Reading the interface of a minibinder against a ferric uptake regulator

The starting design is a 70-residue minibinder that sits strand to strand against its target, a ferric uptake regulator of the Fur family of transcriptional regulators. Every structure and binding outcome here is computed, and none is measured in the laboratory.

Target sequence: MLNTLISCIEDKGVRATPVRILTLEQFCKDSNAKSLTELQILLDTVDKATIYRTLKTFEKHGILHAIDTNGDAVKYALCSPFCLAEEHTHTHPHFVCEKCDATHCLDHTKVSLSHFPSDHTFSSMAVIIKGLCTSCKSSG

Starting design: NNPLPGEQRLRVIVHFRLKQAARERIRIYVDGRQVSDVIVDVRANVTVRIIRPAIIPDDLQRIVIEIERQ

Structure prediction before any mutation:
Amino acid sequence: MLNTLISCIEDKGVRATPVRILTLEQFCKDSNAKSLTELQILLDTVDKATIYRTLKTFEKHGILHAIDTNGDAVKYALCSPFCLAEEHTHTHPHFVCEKCDATHCLDHTKVSLSHFPSDHTFSSMAVIIKGLCTSCKSSG
Amino acid sequence: NNPLPGEQRLRVIVHFRLKQAARERIRIYVDGRQVSDVIVDVRANVTVRIIRPAIIPDDLQRIVIEIERQ
Repeated sequence: MLNTLISCIEDKGVRATPVRILTLEQFCKDSNAKSLTELQILLDTVDKATIYRTLKTFEKHGILHAIDTNGDAVKYALCSPFCLAEEHTHTHPHFVCEKCDATHCLDHTKVSLSHFPSDHTFSSMAVIIKGLCTSCKSSG
Repeated sequence: NNPLPGEQRLRVIVHFRLKQAARERIRIYVDGRQVSDVIVDVRANVTVRIIRPAIIPDDLQRIVIEIERQ
């Protein structure tokens, strides 16, 4: 695990410091998208400013992408390995649980945009699916 | 671990930006099933949000968004 985390970070042009390794590890454990606040709880020995700078560095270098969830706090998720660092185009939907706010990237689901008028400039697209996760569904 | 076991209700939120005002027909398909067909007047430099209930299959493969100038 440690060598894999270091390789993932350094392959994207980022120096693998201990905080960066710990931060990426949180995203690899369960594949959930996480907010800055959630990461503060998970990494309670790291100050908020350092976590924030790590998230922005990972976003800039294509390790994470930001998910804009209808005015809620921004969440971050692992990018596809081929995501361009400065041009983050999301090509998969994200699931958000309406009860517990768990957020997943649906990496196996493709999102396609067709018939886009050629005289328009595409800026960004996000597809968010809201429902109940397995845990919340079972709990009733 | 499948986060979408069985049928669930779904909101699909599509955010996109157009640089120029236009009248667009927007259709959304979930694994080939049409879940939305709306006409919107979009202003330049605005975000369009479409929220529709839908039944999501267990093994969701593809969501297609079609945008057609009216």

The binder's first strand forms backbone hydrogen bonds with target A126, I128 and K130, while its fifth strand pairs with target K110, S112 and S114. Along these seams, nonpolar binder side chains meet target L113, F116, M125, V127 and I129. Each variant is made from the working design, the best so far, and compared with it. All replacements are in the binder.

Is P3A predicted to improve binding, or is it a liability?

Result: Neither; it's neutral. In the binder's opening loop, P3 rests against target L106, whereas alanine finds no lasting partner. That small nonpolar contact appears dispensable, and the starting design stays.

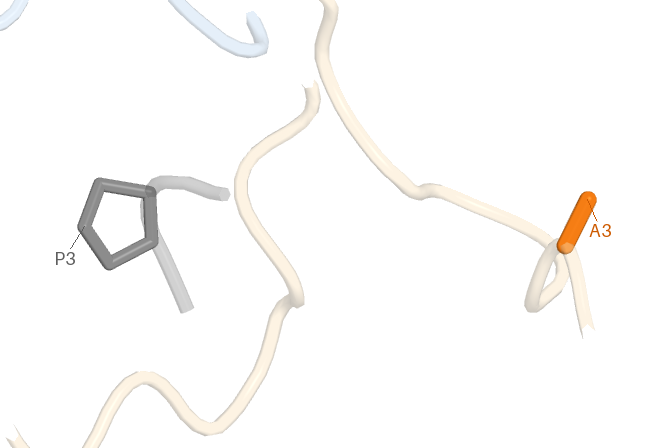
P3A, with the old binder laid onto the new pose, the old side chain gray and the new one orange; target residues, blue in close-ups, are too distant to be drawn here. In every panel, a dashed line is a polar contact in that particular model; the description keeps to bonds found in a majority of the models.

True or false: the V12K, E24I variant would outperform the working design in predicted binding.

Result: False, it would fall far short. Binder V12, on the first strand, grazes target V127 and I128, and binder E24, on the second, hydrogen-bonds to target H120. The variant cannot be placed reliably on the target. A charged lysine in nonpolar surroundings is a plausible cause, but isoleucine also gives up a hydrogen-bonding group, and the effects cannot be separated.

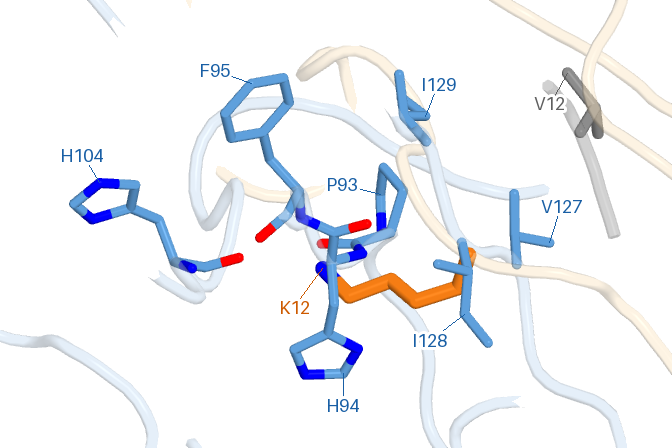
V12K, with the variant laid onto the earlier pose, near target residues including F95, V127, I128 and I129.

What is the expected affinity change for the I13P variant?

Result: None to speak of. On the first strand, I13 touches target N70 and I128 and bonds to the I128 backbone. Proline instead meets target D68 and A126 and bonds to the A126 backbone, while binder I67 and R69 gain backbone bonds to target F116. Proline has no amide hydrogen to donate, so the rearranged pairing may be compensating. Isoleucine stays.

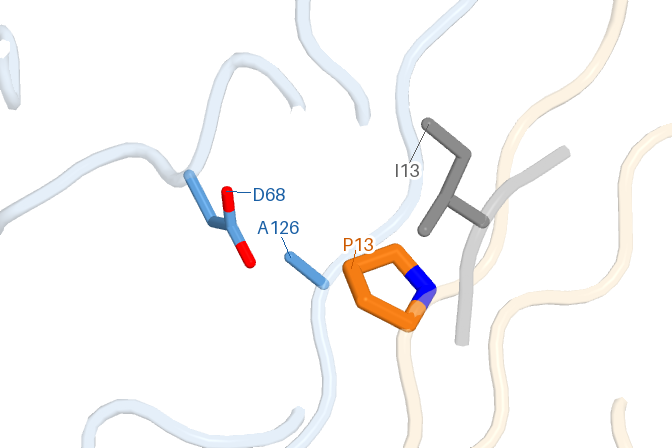
I13P beside target D68 and A126, with the old binder laid onto the new pose.

Does E24W improve modelled binding, or is it a liability?

Result: It improves it. The second-strand glutamate engages only target H120. Tryptophan loses the hydrogen bond but stays against that histidine and also reaches target F116 and P117. Its broad ring probably suits this patch of cyclic side chains better than a carboxylate does. E24W joins the working design.

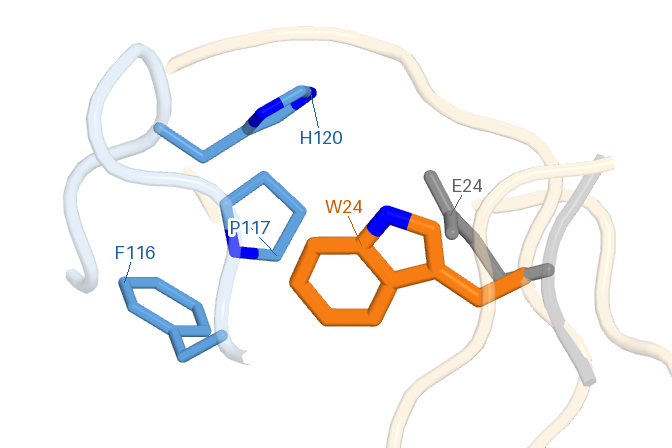
E24W with target F116, P117 and H120.

True or false: the H15A variant is predicted to bind better than the working design.

Result: False, the two would tie. Binder H15 leans on target D68 and hydrogen-bonds to its backbone. Alanine gives this up but keeps the first strand's backbone bond to target A126, which suggests that the side chain adds little. Histidine stays in the working design.

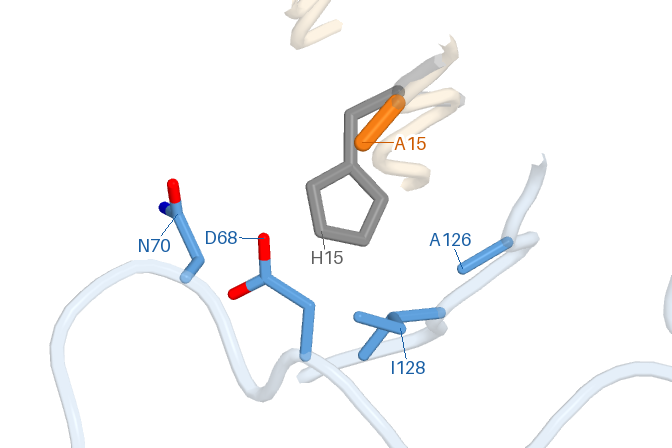
H15A with target D68, N70, A126 and I128.

How is affinity expected to change with L4V?

Result: Hardly at all. From the opening loop, leucine reaches target F95 and L106, while the shorter valine holds no steady contact. As with P3A, losing a nonpolar contact from this loop seems to cost little. The working design keeps L4.

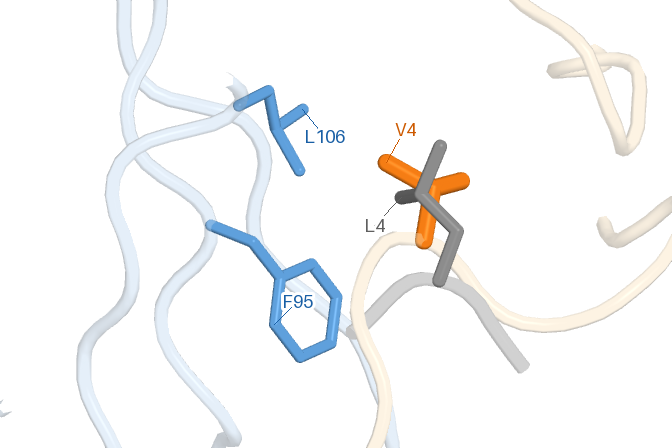
L4V with target F95 and L106.

Are R11H, R17E and I65M together predicted to improve binding, or are they a liability?

Result: They're a liability. On the first strand, histidine at 11 loses the salt bridge to target E98, while glutamate at 17 adds hydrogen bonds to target S123 and S124. On the fifth, methionine at 65 keeps target L113 and extends to M125 and V127. Backbone pairing survives at each position. The lost salt bridge could contribute, but no replacement is tested alone, and none is kept.

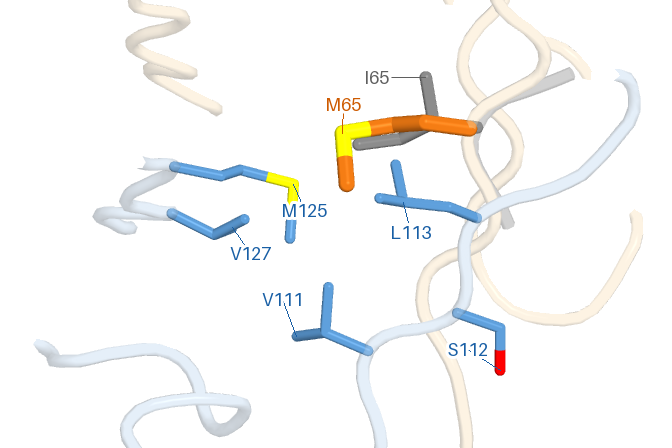
I65M with target V111, S112, L113, M125 and V127.

True or false: the V12L, R62E variant would beat the working design in computed binding.

Result: True, it would. On the fifth strand, R62 only skims target T109, K110 and S112, whereas glutamate settles against K110 and hydrogen-bonds to S112. An acid is a more natural neighbour for lysine than arginine is. Leucine at 12 remains in light contact with target V127 and I128 and now brushes I129. The charge reversal offers the clearer explanation, though either replacement may help. Both are carried forward.

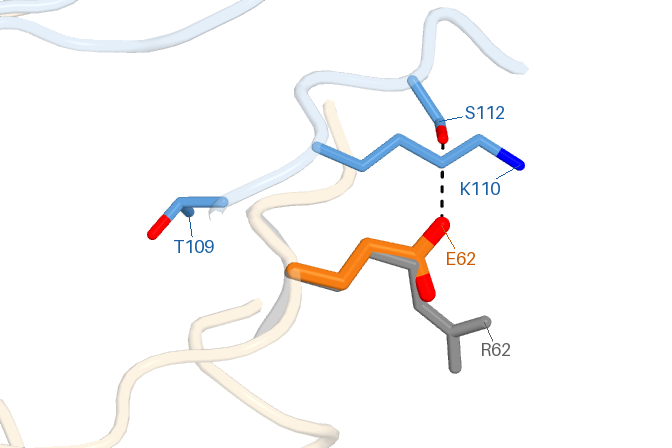
R62E with target T109, K110 and S112.

What is the expected affinity change for the F16Q, R49K variant?

Result: A decrease. On the first strand, F16 lies against target F122 and M125, while glutamine makes only glancing contacts nearby. On the fourth, lysine at 49 loses arginine's hydrogen bond to target N70. The binder also shifts on the target. Removing an aromatic ring from a hydrophobic patch is a likely cost, although R49K may share the blame. Neither is kept.

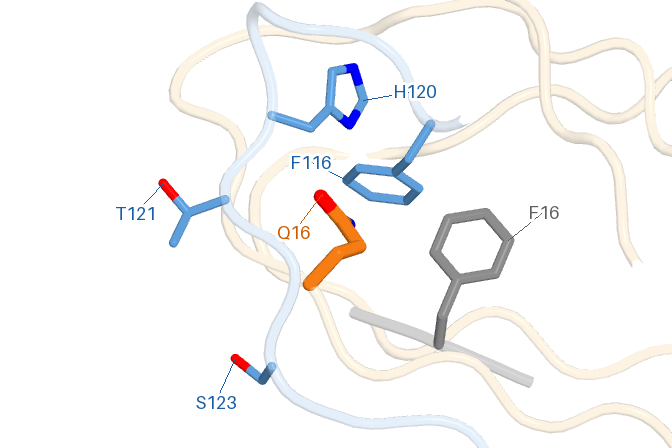
F16Q near target F116, H120, T121 and S123, with the old binder laid onto the new pose.

Do I13F and Q61M help predicted binding, or hurt it?

Result: They hurt it. Phenylalanine at 13 touches target I128 and K130 as isoleucine does, with the same backbone bond. Methionine at 61, in the loop before the fifth strand, preserves the backbone bond to target K110. These contacts do not explain the decline, and the pair is dropped.

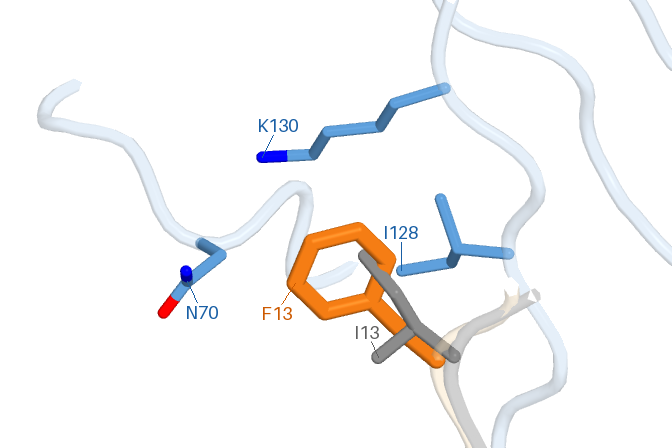
I13F with target N70, I128 and K130.

True or false: the I67W variant is expected to outperform the working design.

Result: False, they would finish level. At this fifth-strand position, tryptophan keeps the backbone bond to target S114 and the contact with F116, and trades target P117 for F122. Elsewhere, binder L18 gains target F116, while binder A21 and A22 let go of target H120. Gains and losses may cancel, and the working design is unchanged.

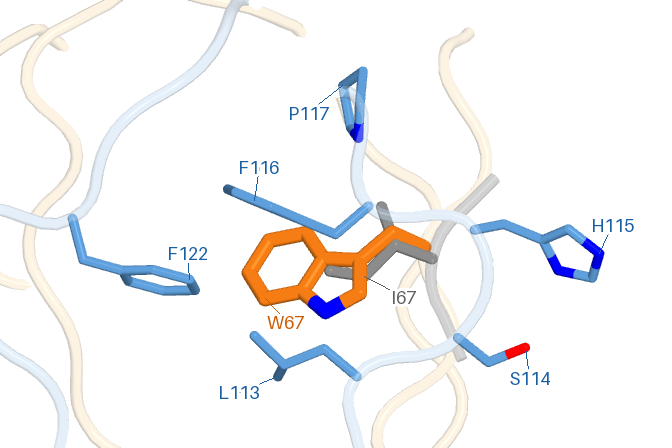
I67W among target residues including S114, F116, P117 and F122.

What change in affinity is predicted for R11P with L12M?

Result: None of note. Proline at 11 forfeits the salt bridge to target E98 but retains a backbone bond to target K130, and it removes a positive charge from beside that lysine. Methionine at 12 makes firmer contact with target V127 than leucine does. These first-strand effects may offset each other, so the salt bridge does not look essential. Neither replacement is adopted.

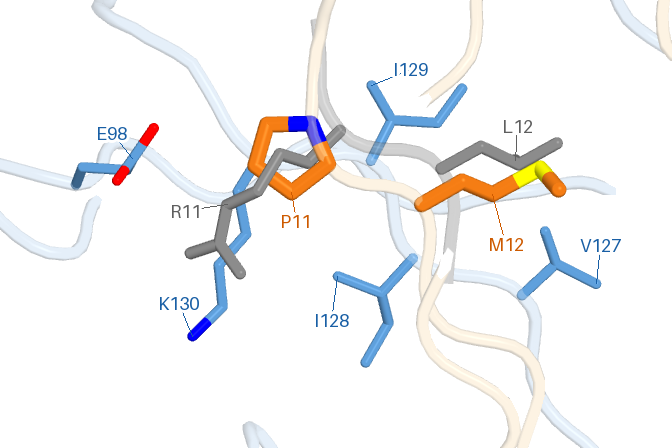
R11P and L12M with target E98, V127, I128, I129 and K130.

Do P3K, F16N and I67M improve computed binding, or are they a liability?

Result: They're a severe liability. Lysine at 3 loses proline's contacts with target H104 and L106. Asparagine at 16 merely grazes target T121 and F122, where phenylalanine sits firmly against F122 and M125. Methionine at 67 exchanges target F116 and P117 for F122. The first strand also slips, so that binder R11 pairs with target I128 instead of K130. Both variants with a polar residue at 16 move the binder, suggesting that F16 helps set the alignment, though neither isolates it. The working design stands.

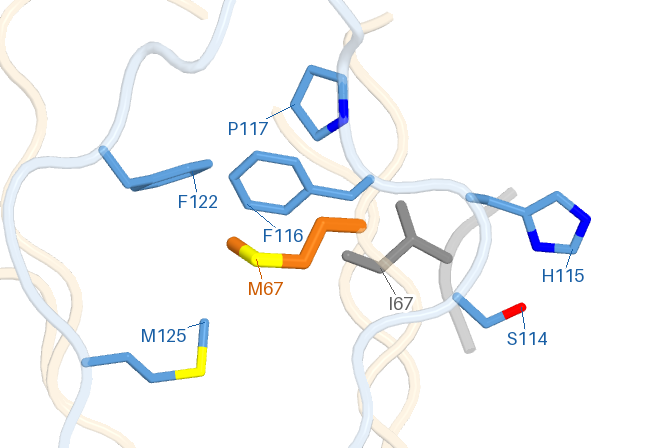
I67M among target residues including F116, P117, F122 and M125.

True or false: the L10V, H15A, I67W variant would outperform the working design in modelled binding.

Result: True, it would outperform it. Valine at 10, on the first strand, keeps leucine's contact with target I129. Alanine at 15 again releases target D68, and tryptophan at 67 again spans target F116 and F122. The backbones of binder N2 and P3 gain hydrogen bonds to target T134. Since H15A and I67W each tie when tried alone, the gain may come from L10V or from the combination; the contacts do not settle which. All three enter the working design.

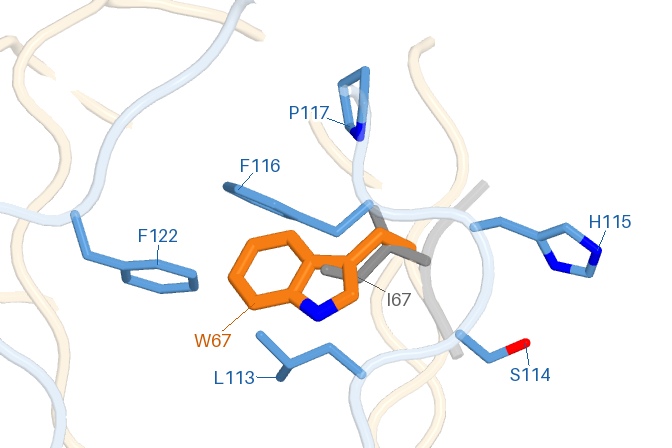
I67W with target L113, S114, H115, F116, P117 and F122.

What is the expected affinity change for the K19E, D59N, R69L variant?

Result: Essentially none. At loop position 19, glutamate touches target T121 and bonds to its backbone just as lysine does. Loop position 59 has no steady target contact with either side chain. Leucine at 69, on the fifth strand, rests against target H120, which arginine only brushes. Charge seems to matter little at these sites, and none of the three is kept.

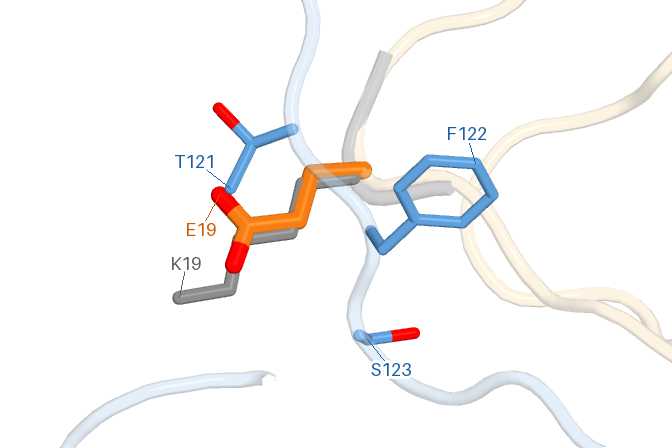
K19E with target T121, F122 and S123.

Are N2P, I51T and R69L predicted to be an improvement or a liability?

Result: Neither; the set is neutral. Proline at 2 loses the backbone hydrogen bond to target T134, and neighbouring binder P3 loses its bonds there too. Position 51, on the fourth strand, has no lasting target contact before or after. Leucine at 69 again meets target H120, perhaps offsetting the looser opening loop. The working design stays as it is.

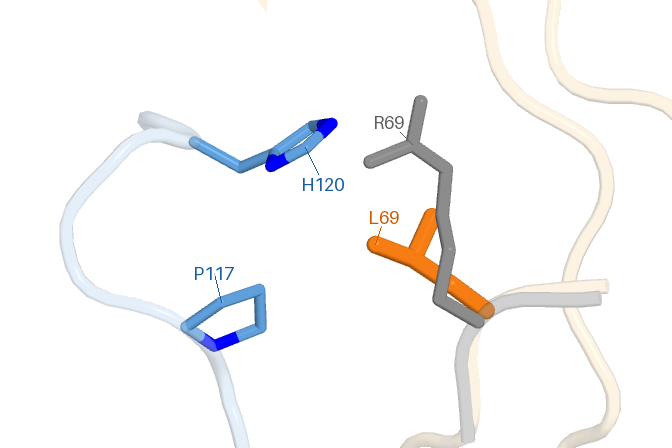
R69L with target P117 and H120.

True or false: the L18Y variant is predicted to bind more tightly than the working design.

Result: False, it would underperform. At the end of the first strand, L18 nestles against target F116 and F122. Tyrosine keeps F122 but leaves F116 for target T121, and binder Q20 loses its hold on target H120 and T121. The larger, hydroxyl-tipped ring probably fits this spot poorly and disturbs the next loop. Leucine stays.

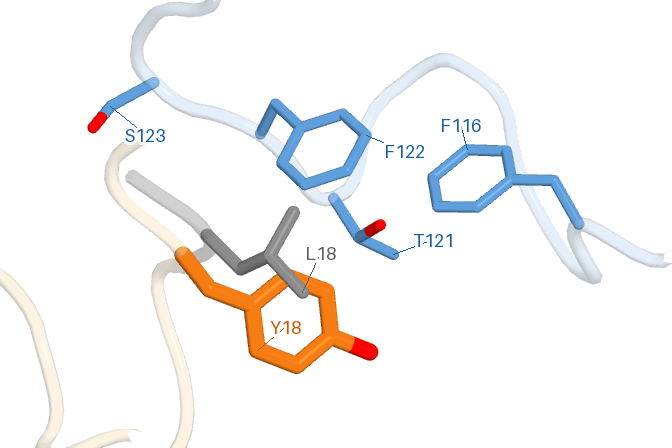
L18Y with target F116, T121, F122 and S123.

How is affinity expected to respond to R17P?

Result: It decreases. Binder R17 pairs through its backbone with target S123 and S124. Proline touches S124 but loses that pairing, and binder K19 and Q20 lose their bonds to target T121. Unlike positions 11 and 13, this part of the first strand seems unable to do without its amide hydrogen. Arginine is retained.

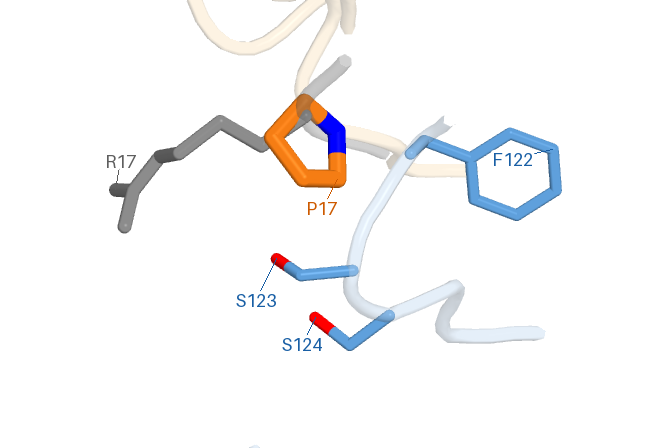
R17P with target F122, S123 and S124.

Do I63D, I65E and W67L improve predicted binding, or are they a liability?

Result: They're a major liability. In the working design, I63 meets target P93, I65 meets target L113 and M125, and W67 meets target F116 and F122, while their backbones pair with target K110, S112 and S114. In the variant, none of these positions holds a steady contact, and the binder moves. Acids facing a hydrophobic surface probably drive the fifth strand away, although the smaller side chain at 67 may contribute. The variant is set aside.

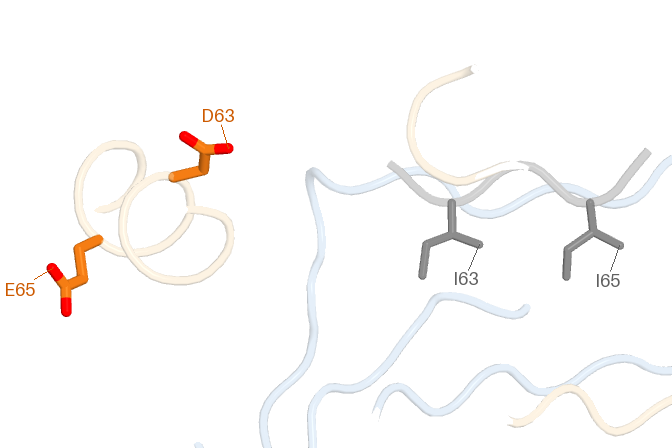
I65E and I63D, with the old binder laid onto the new pose and no target residue close enough to be drawn.

The best design overall carries L10V, V12L, H15A, E24W, R62E and I67W. It is predicted to bind far better than the starting design, and its interface is modelled with confidence.

Final design: NNPLPGEQRVRLIVAFRLKQAARWRIRIYVDGRQVSDVIVDVRANVTVRIIRPAIIPDDLQEIVIEWERQ

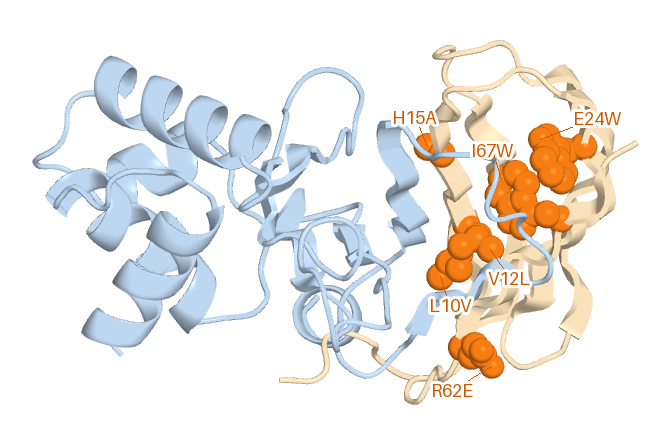
The whole final complex, with the target pale blue, the binder pale orange and the side chains that differ from the start as orange spheres.

Against this target, the predictions favor a binder that pairs backbone to backbone along target K110 to S114 and T121 to K130, and covers the adjoining hydrophobic surface. On the binder, that means nonpolar side chains at 63 and 65, phenylalanine at 16, leucine at 18 and a sizeable nonpolar residue at 67. Tryptophan at 24, against target P117 and H120, is the one gain traced to a single replacement. Glutamate at 62, beside target K110, is favored in company with leucine at 12. The opening loop and binder positions 15, 19 and 69 appear more forgiving.

The predictions disfavor proline at binder position 17 and tyrosine at 18. On the less direct evidence of combined replacements, they also argue against lysine at 12, polar residues at 16 and acids at 63 and 65, all of which put water-loving groups where the target offers a nonpolar surface.